Mutations in a nanobody against a TonB-dependent receptor

The target was a TonB-dependent receptor from Vulcanimicrobium alpinum, possibly a single domain of it.

Target sequence: MVLMGAKGCENPNGQGVADFGSVTGRVVDAKSLQPIGAFTVAIGGQSRTVSPAQKGAFSVDKVPAGTQTLTIYAIGYQTYSLPGVVVQKDQTTVVPQDIGIVSTAPQ

Starting nanobody, numbered sequentially along the chain: EVQLLESGGGLVQPGGSLRLSCAASGRTSSIDIMAWFRQAPGKERELVSEINRGGDTNYADSVKGRFTISRDNSKNTLYLQMNSLKPEDTAVYYCNARNLQRNGFLAYWGQGTLVTVSS

Co-folded model of the target and the binder:
Amino acid sequence: MVLMGAKGCENPNGQGVADFGSVTGRVVDAKSLQPIGAFTVAIGGQSRTVSPAQKGAFSVDKVPAGTQTLTIYAIGYQTYSLPGVVVQKDQTTVVPQDIGIVSTAPQ
Amino acid sequence: EVQLLESGGGLVQPGGSLRLSCAASGRTSSIDIMAWFRQAPGKERELVSEINRGGDTNYADSVKGRFTISRDNSKNTLYLQMNSLKPEDTAVYYCNARNLQRNGFLAYWGQGTLVTVSS
Repeated sequence: MVLMGAKGCENPNGQGVADFGSVTGRVVDAKSLQPIGAFTVAIGGQSRTVSPAQKGAFSVDKVPAGTQTLTIYAIGYQTYSLPGVVVQKDQTTVVPQDIGIVSTAPQ
Repeated sequence: EVQLLESGGGLVQPGGSLRLSCAASGRTSSIDIMAWFRQAPGKERELVSEINRGGDTNYADSVKGRFTISRDNSKNTLYLQMNSLKPEDTAVYYCNARNLQRNGFLAYWGQGTLVTVSS
């Protein structure tokens, strides 16, 4: 964002200051519905690796405002993508559903 | 989104019966599977029964022959008829709805309704 009231402060790239929010949610194994161990959440160019200690819960900060796609990566699981996550400035967007992800094992 | 509201829990004597209801509201056309789970104190949440769009059902071995899951699609309501109740059926019962996705699902949970089977 350009400084309000400052005439000499310009953004040479023509881009304003990006607005950011946070996104939280919870990931489970689709078969057991139990929290999974380690996984990575990617959204809006941000990425966070989540440890087993978080019991499936994730929080990703500094996500650009707007409609974003949330992607989950975990060893032994198919990649999962959730489009349509709306991020608002200075707000936390909660994904209210448990996200169940599917093992890559044959069967 | 989908909201689930359970009702019908309570205190009942061994051998008695209860009928649980779960009213679904919101984007209910996206629901592929509905289910009842239960969680007793100190235990993991476990599947009790589930029903898909086609009416196919599945039951935990511990409840087969005693519990019946059903769905009224016109009312977007899931039921669990529980007969011949035993003390080990004491738990919080949760309604669950799943929207199946290509590589996973989105799951909705109700708040739970307590069933206590005791003299």

Every structure and binding outcome described here was predicted by computation, not measured.

Step 1 made N103A, G104S and A107V in the binder's CDR3 loop. Asn103 had rested against the target's Gln78 and hydrogen-bonded to its Thr79 and Val102 backbones, Gly104 had grazed its Tyr80 and residues 100 to 102, and Ala107 had shared a backbone hydrogen bond with its Asp98. The prediction flagged a large affinity loss. No reliable complex emerged, possibly because alanine lacks asparagine's hydrogen-bonding amide.

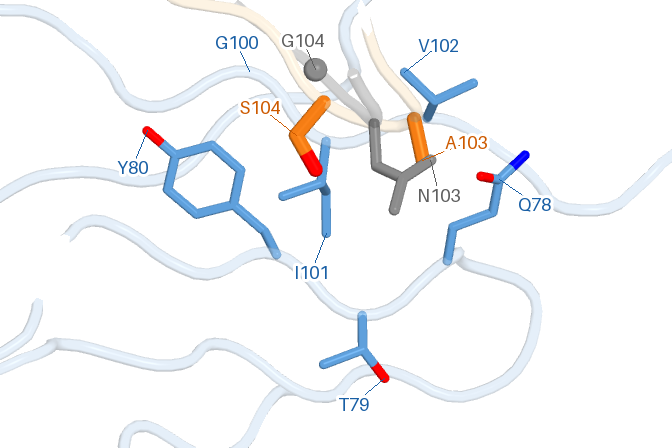
N103A and G104S near the target's Gln78, Thr79 and Tyr80, with old side chains gray, new ones orange and target residues blue. Each close-up shows one of several predicted models, with close polar atoms joined by dashes; the discussion ignores those that don't recur across predictions.

Step 2 combined N96V, N103M and L106I. Asn96 had brushed the target's Leu33, Asn103 had bonded to its Thr79 and Val102, and Leu106 had lain against its Leu82, Gln97 and Ile99. The result was a much worse predicted binder. Its placement was uncertain, and the missing amide at 103 was again a suspect.

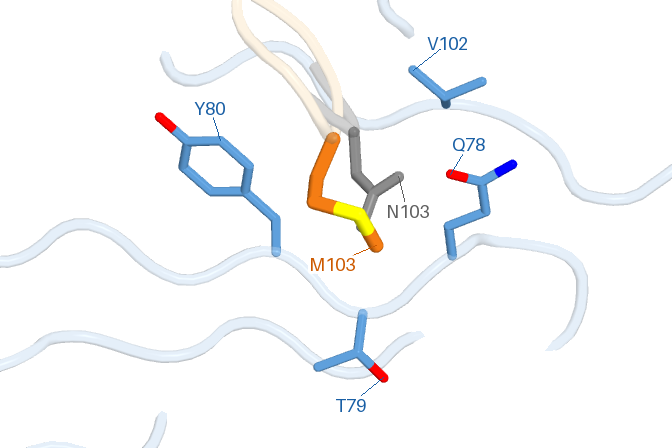
N103M beside the target's Gln78, Thr79 and Val102.

Step 3 tried N103F, F105N and A107Y. Asn103 and Ala107 had made the hydrogen bonds already described, while Phe105 had covered the target's Val28, Ala30, Leu33 and Gly100, bonding backbone to backbone with the last. Predicted binding deteriorated sharply versus the running best. The complex was unresolved, and a polar asparagine probably suited that nonpolar patch poorly.

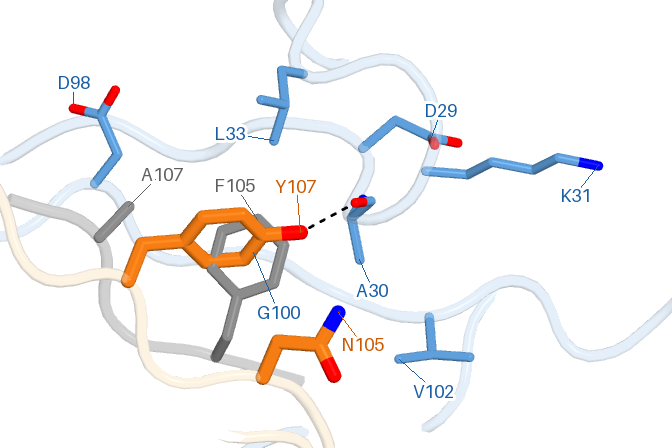
F105N and A107Y near the target's Ala30, Leu33 and Asp98.

Step 4 made G104A, L106I and A107V. Gly104 had only skimmed the target around Tyr80, Leu106 had touched its Leu82, Gln97 and Ile99, and Ala107 had held its Asp98 through the backbone. Compared with the running best, this binder showed a large predicted gain in affinity, and all three mutations were carried forward. Ala104 now pressed against the target's Tyr80, Ile106 kept only its Gln97, and Val107 added contact with its Leu33 and Asp98 while retaining the backbone bond.

Neighbours shifted too. The binder's Arg98 reached the target's Leu33 and Ala30 backbone, and Asn103 gained a hydrogen bond to the target's Gln78 but lost the one to its Val102. Gln101 eased off the target's Tyr80, and Phe105 left its Val28. The added methyl groups may have filled gaps, and branched isoleucine and valine favor an extended backbone, but no single mutation could be credited. Valine at 107 and isoleucine at 106 had each appeared in a losing design, so context mattered.

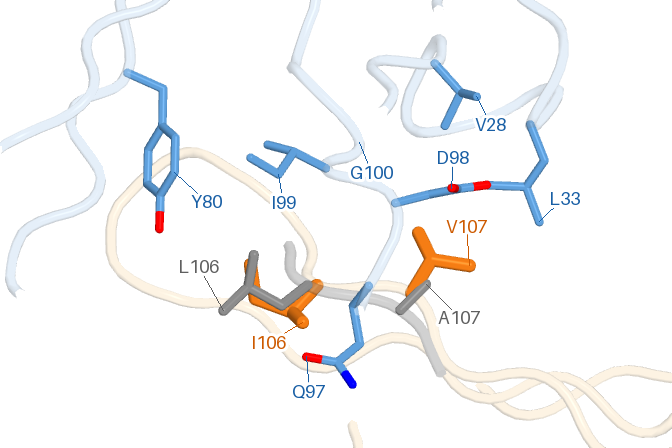
L106I and A107V beside the target's Leu33, Gln97 and Asp98.

Step 5 introduced Q101D, F105L and V107A. Gln101 had grazed the target's Tyr80, Phe105 had lain on its Ala30 and Val102, and Val107 on its Leu33 and Asp98. The bottom line was much poorer predicted binding. No dependable arrangement was found, perhaps because two nonpolar contacts shrank together.

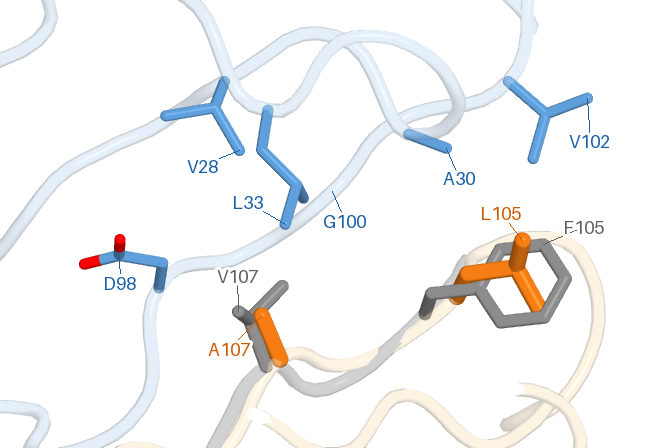
F105L and V107A near the target's Ala30, Leu33 and Asp98.

Step 6 made R98Q, N103Q and F105L. Arg98 had engaged the target's Ala30 and Leu33, Asn103 its Gln78 and Thr79, and Phe105 its Ala30 and Val102. This entry was a steep predicted regression from the running best. The binder's position was unclear. Glutamine keeps an amide at 103, but its extra carbon may have misplaced it.

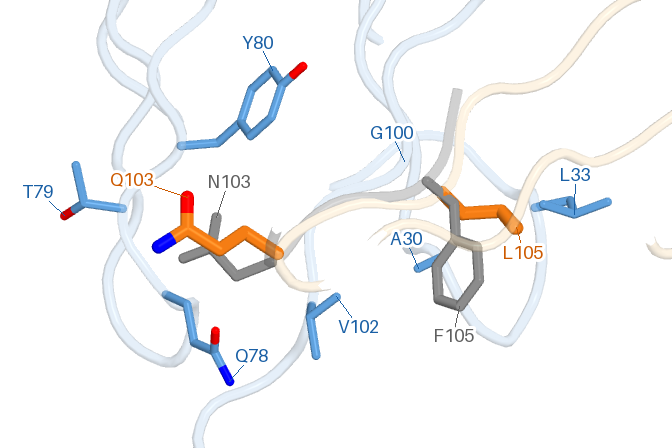
F105L and N103Q near the target's Ala30, Gln78 and Thr79.

Step 7 combined Q101Y, V107T and Y108A. Gln101 had brushed the target's Tyr80, Val107 had met its Leu33 and Asp98, and Tyr108 had leaned on its Gln97. A large affinity loss was flagged in the prediction. The docking was unreliable. Threonine puts a hydroxyl where valine offered a methyl, and alanine removes a ring, so either could have weakened the packing.

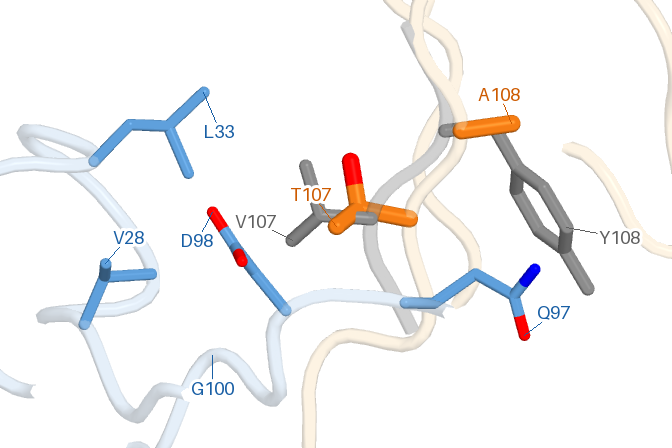
V107T and Y108A, overlaid on the earlier pose, near the target's Leu33, Gln97 and Asp98.

Step 8 tried A104G, F105L and Y108F. Ala104 had touched the target's Tyr80, Phe105 its Ala30 and Val102, and Tyr108 its Gln97. The three gave a far worse predicted binder. Gly104 only skimmed the surface, Leu105 kept its backbone bond but traded contact with the target's Val102 for its Gly100, and Phe108 stayed on its Gln97. The binder's Arg98 and Asn103 lost their bonds to the target's Ala30 and Gln78, although framework Trp109 gained one to its Asp98. Smaller side chains at 104 and 105 probably let the loop sit less snugly.

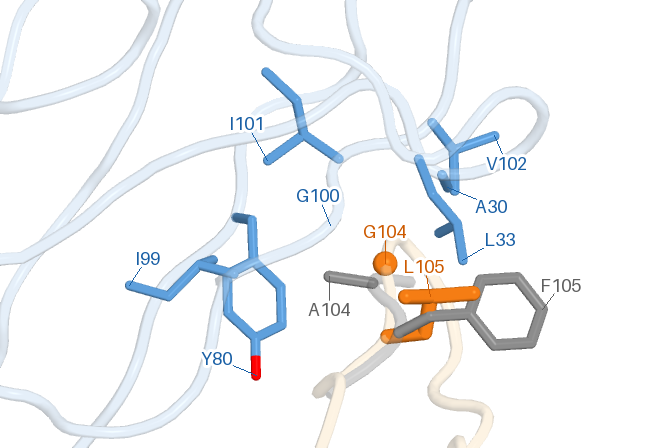
F105L and A104G beside the target's Ala30, Tyr80 and Val102.

Step 9 made R98G, R102G and F105L. The binder's Arg98 and Arg102 had hydrogen-bonded to the target's backbone at Ala30 and Ser81 respectively, and Phe105 had covered its Ala30 and Val102. Modelled binding fell far below the running best. No trustworthy complex formed, plausibly because the glycines removed those bonds and loosened the loop.

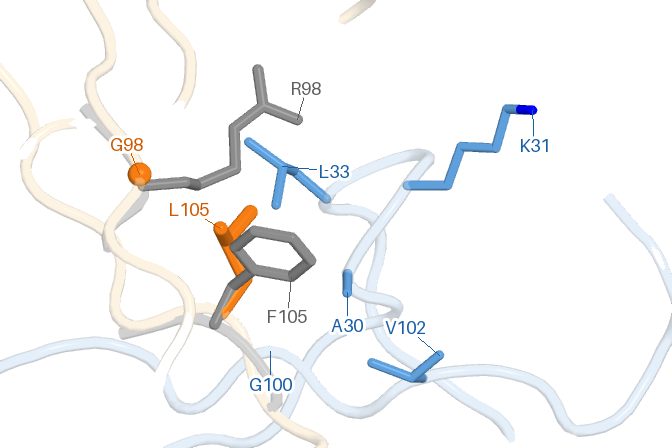
F105L and R98G near the target's Ala30, Lys31 and Leu33.

Step 10 took the same positions, with the same prior contacts, to R98T, R102I and F105I. Against the running best, the binder showed a large predicted loss of affinity. Its placement stayed doubtful. These side chains are less flexible than glycine, which suggested that arginine's reach or the ring at 105 also mattered.

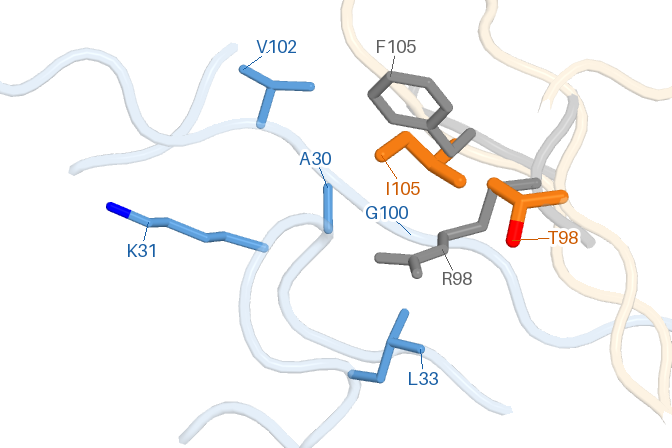
F105I and R98T near the target's Ala30, Leu33 and Val102.

Step 11 combined N99R, Q101S and F105Y. Asn99 had made no lasting contact, Gln101 had grazed the target's Tyr80, and Phe105 had rested on its Ala30 and Val102. The bottom line was improved predicted binding, and this became the running best. Ser101 hydrogen-bonded to the target's Tyr80, Tyr105 preserved phenylalanine's contacts, and Arg99 found no steady partner. The binder's Arg98 now also bonded to the target's Lys31 backbone. Serine's short reach may have suited Tyr80, though the contacts could not show what the other two mutations contributed.

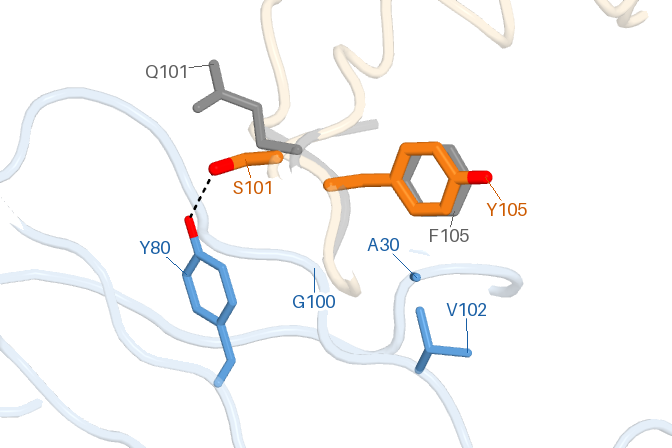
F105Y and Q101S beside the target's Ala30, Tyr80 and Val102.

Step 12 introduced R98G, A104D and Y105W. Arg98 had bonded to the target's Ala30 and Lys31, Ala104 had touched its Tyr80, and Tyr105 its Ala30 and Val102. The entry was a major predicted regression. The complex could not be placed reliably. Beyond the loss of arginine, aspartate may have buried a charge, and tryptophan may have been too wide.

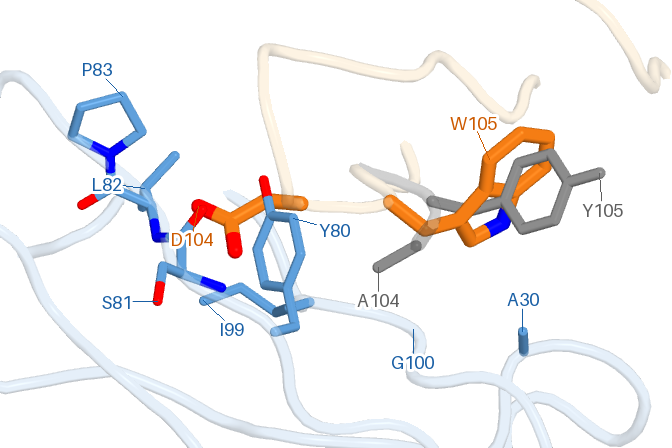
Y105W and A104D, overlaid on the earlier pose, near the target's Ala30 and Tyr80.

Step 13 changed the same residues, with those same contacts, through R98L, A104H and Y105M. The prediction flagged a severe affinity loss. No clear binding mode appeared. Leucine cannot supply arginine's side-chain hydrogen bonds, and histidine may have crowded the target's Tyr80.

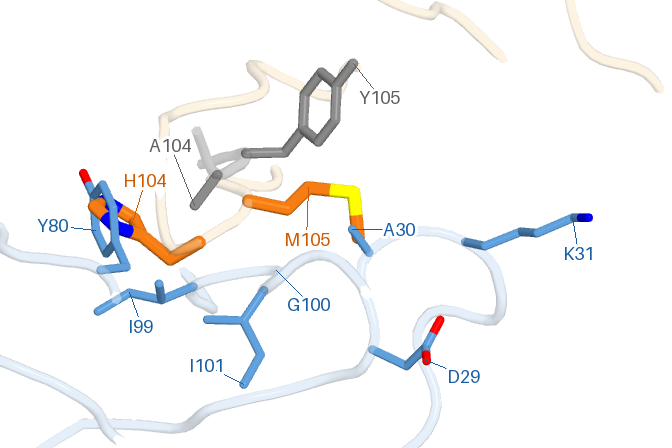
Y105M and A104H, overlaid on the earlier pose, near the target's Ala30 and Tyr80.

Step 14 made N103L, Y105H and Y108M. Asn103 had bonded to the target's Gln78 and Thr79, Tyr105 had covered its Ala30 and Val102, and Tyr108 had met its Gln97. This was predicted to be a much worse binder. Its orientation was unsettled. Leucine approximates asparagine's shape without its polarity, which again hinted that the amide counted.

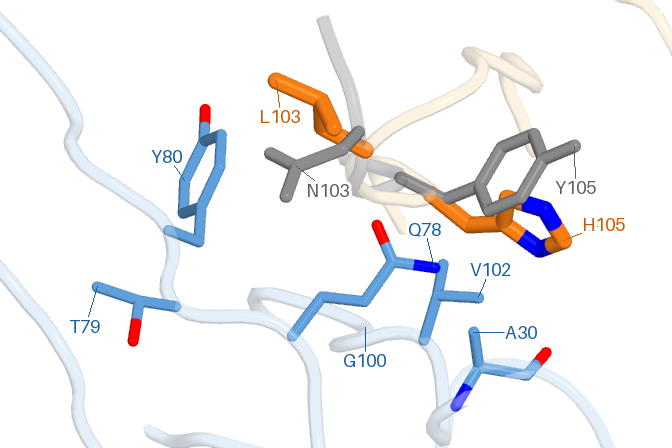
Y105H and N103L near the target's Ala30, Gln78 and Thr79.

Step 15 tried A104V, V107I and Y108P. Ala104 had lain against the target's Tyr80, Val107 against its Leu33 and Asp98, and Tyr108 against its Gln97. Expected binding deteriorated greatly versus the running best. No credible complex resulted. Proline may have distorted the backbone next to the bond made by residue 107, or the larger side chains may have overfilled their spaces.

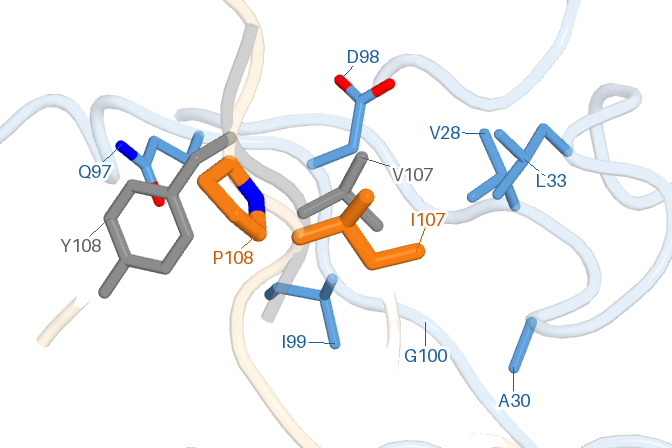
V107I and Y108P near the target's Leu33, Gln97 and Asp98.

Step 16 combined Y105V, V107S and Y108T. Tyr105 had touched the target's Ala30 and Val102, Val107 its Leu33 and Asp98, and Tyr108 its Gln97. Compared with the running best, predicted affinity dropped a long way. Both backbone bonds survived, but Val105 lost the target's Val102 and Ser107 lost its packing. The binder's Arg98 and Ser101 also lost their hydrogen bonds. New bonds from Thr108 to the target's Gln97 and Trp109 to its Asp98, plus Ile106 contact with its Ile99, did not compensate. Backbone pairing apparently needed side-chain packing around it.

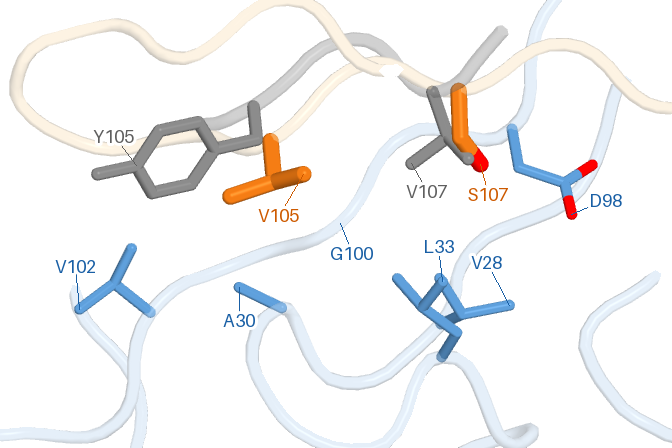
Y105V and V107S beside the target's Ala30, Leu33 and Asp98.

Step 17 made R98Y, S101I and V107Q. Arg98 had bonded to the target's Ala30 and Lys31, Ser101 to its Tyr80, and Val107 had met its Leu33 and Asp98. The predicted bottom line was far poorer binding. The geometry was uncertain, perhaps because two hydrogen-bonding residues were replaced while a nonpolar contact turned polar.

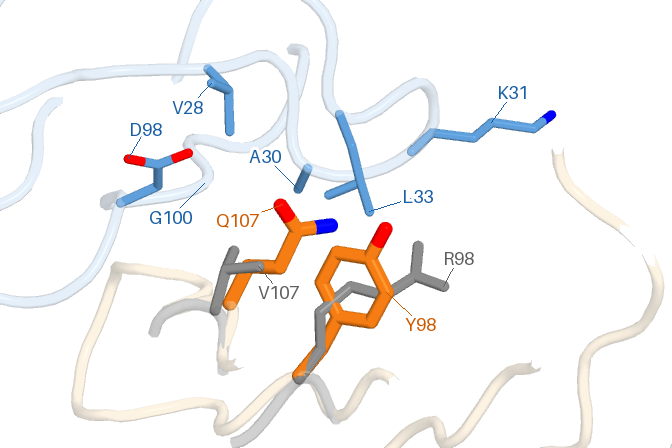
V107Q and R98Y, overlaid on the earlier pose, near the target's Ala30, Leu33 and Asp98.

Step 18 introduced N96M, N103S and Y105H. Asn96 had skimmed the target's Leu33, Asn103 had bonded to its Gln78 and Thr79, and Tyr105 had covered its Ala30 and Val102. This entry fell well behind the running best in predicted binding. No firm placement emerged. Serine may have been too short to bridge both partners, and histidine too polar for its patch.

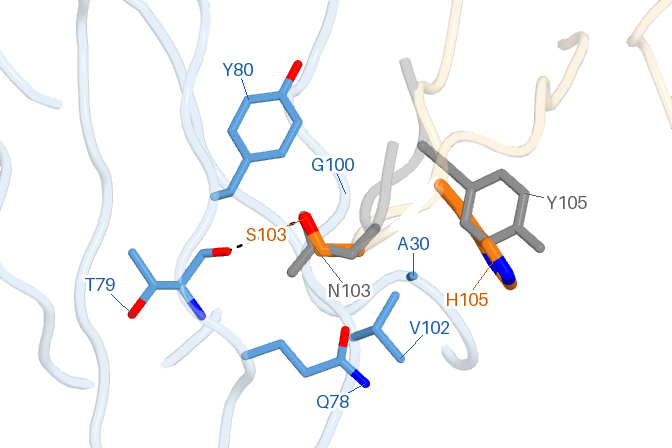
Y105H and N103S near the target's Ala30, Gln78 and Thr79.

Step 19 tried Y105N, I106V and V107T. Tyr105 had rested on the target's Ala30 and Val102, Ile106 on its Gln97, and Val107 on its Leu33 and Asp98. The flag was for a large predicted affinity loss. The complex remained ill-defined, probably because this stretch gave up nonpolar surface at every position.

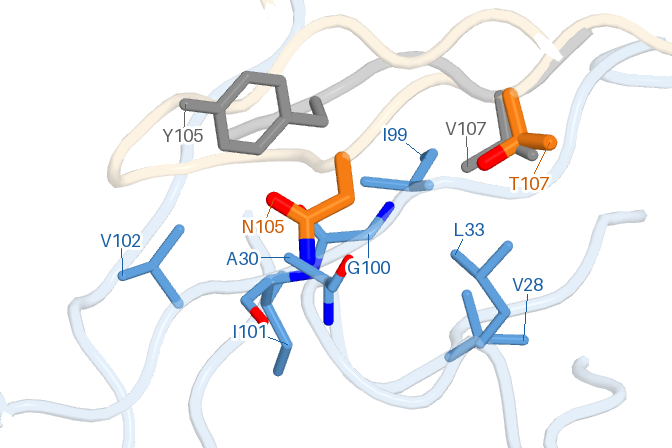
Y105N and V107T, overlaid on the earlier pose, near the target's Ala30, Leu33 and Val102.

The overall best was the step 11 design, carrying N99R, Q101S, G104A, F105Y, L106I and A107V. It had a confidently modelled interface and was predicted to bind far better than the starting nanobody.

Final sequence: EVQLLESGGGLVQPGGSLRLSCAASGRTSSIDIMAWFRQAPGKERELVSEINRGGDTNYADSVKGRFTISRDNSKNTLYLQMNSLKPEDTAVYYCNARRLSRNAYIVYWGQGTLVTVSS

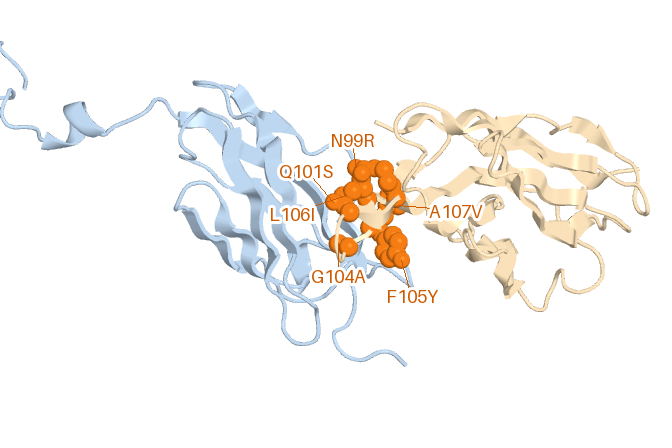
The whole final complex, with the target pale blue, the binder pale orange and side chains that differ from the start as orange spheres.

The predictions favored a CDR3 whose residues 105 and 107 paired backbone to backbone with the target's Gly100 and Asp98. Around that pairing they favored phenylalanine or tyrosine at 105 over the target's Ala30 and Val102, alanine at 104 against its Tyr80, and Ile106 and Tyr108 against its Gln97. The target's Leu33 was enclosed by the binder's Val107 and Arg98 and framework Phe37 and Trp109. The preferred polar contacts ran from the binder's Arg98 to the target's Ala30 and Lys31 backbone, from Ser101 to its Tyr80, and from Asn103 to its Gln78 and Thr79.

The predictions disfavored designs that replaced Arg98 or Asn103, put anything but phenylalanine or tyrosine at 105, placed bulk or charge at 104, made 107 polar, or removed the ring at 108. Because every step changed three residues together, these preferences were inferred from combinations, and none was isolated.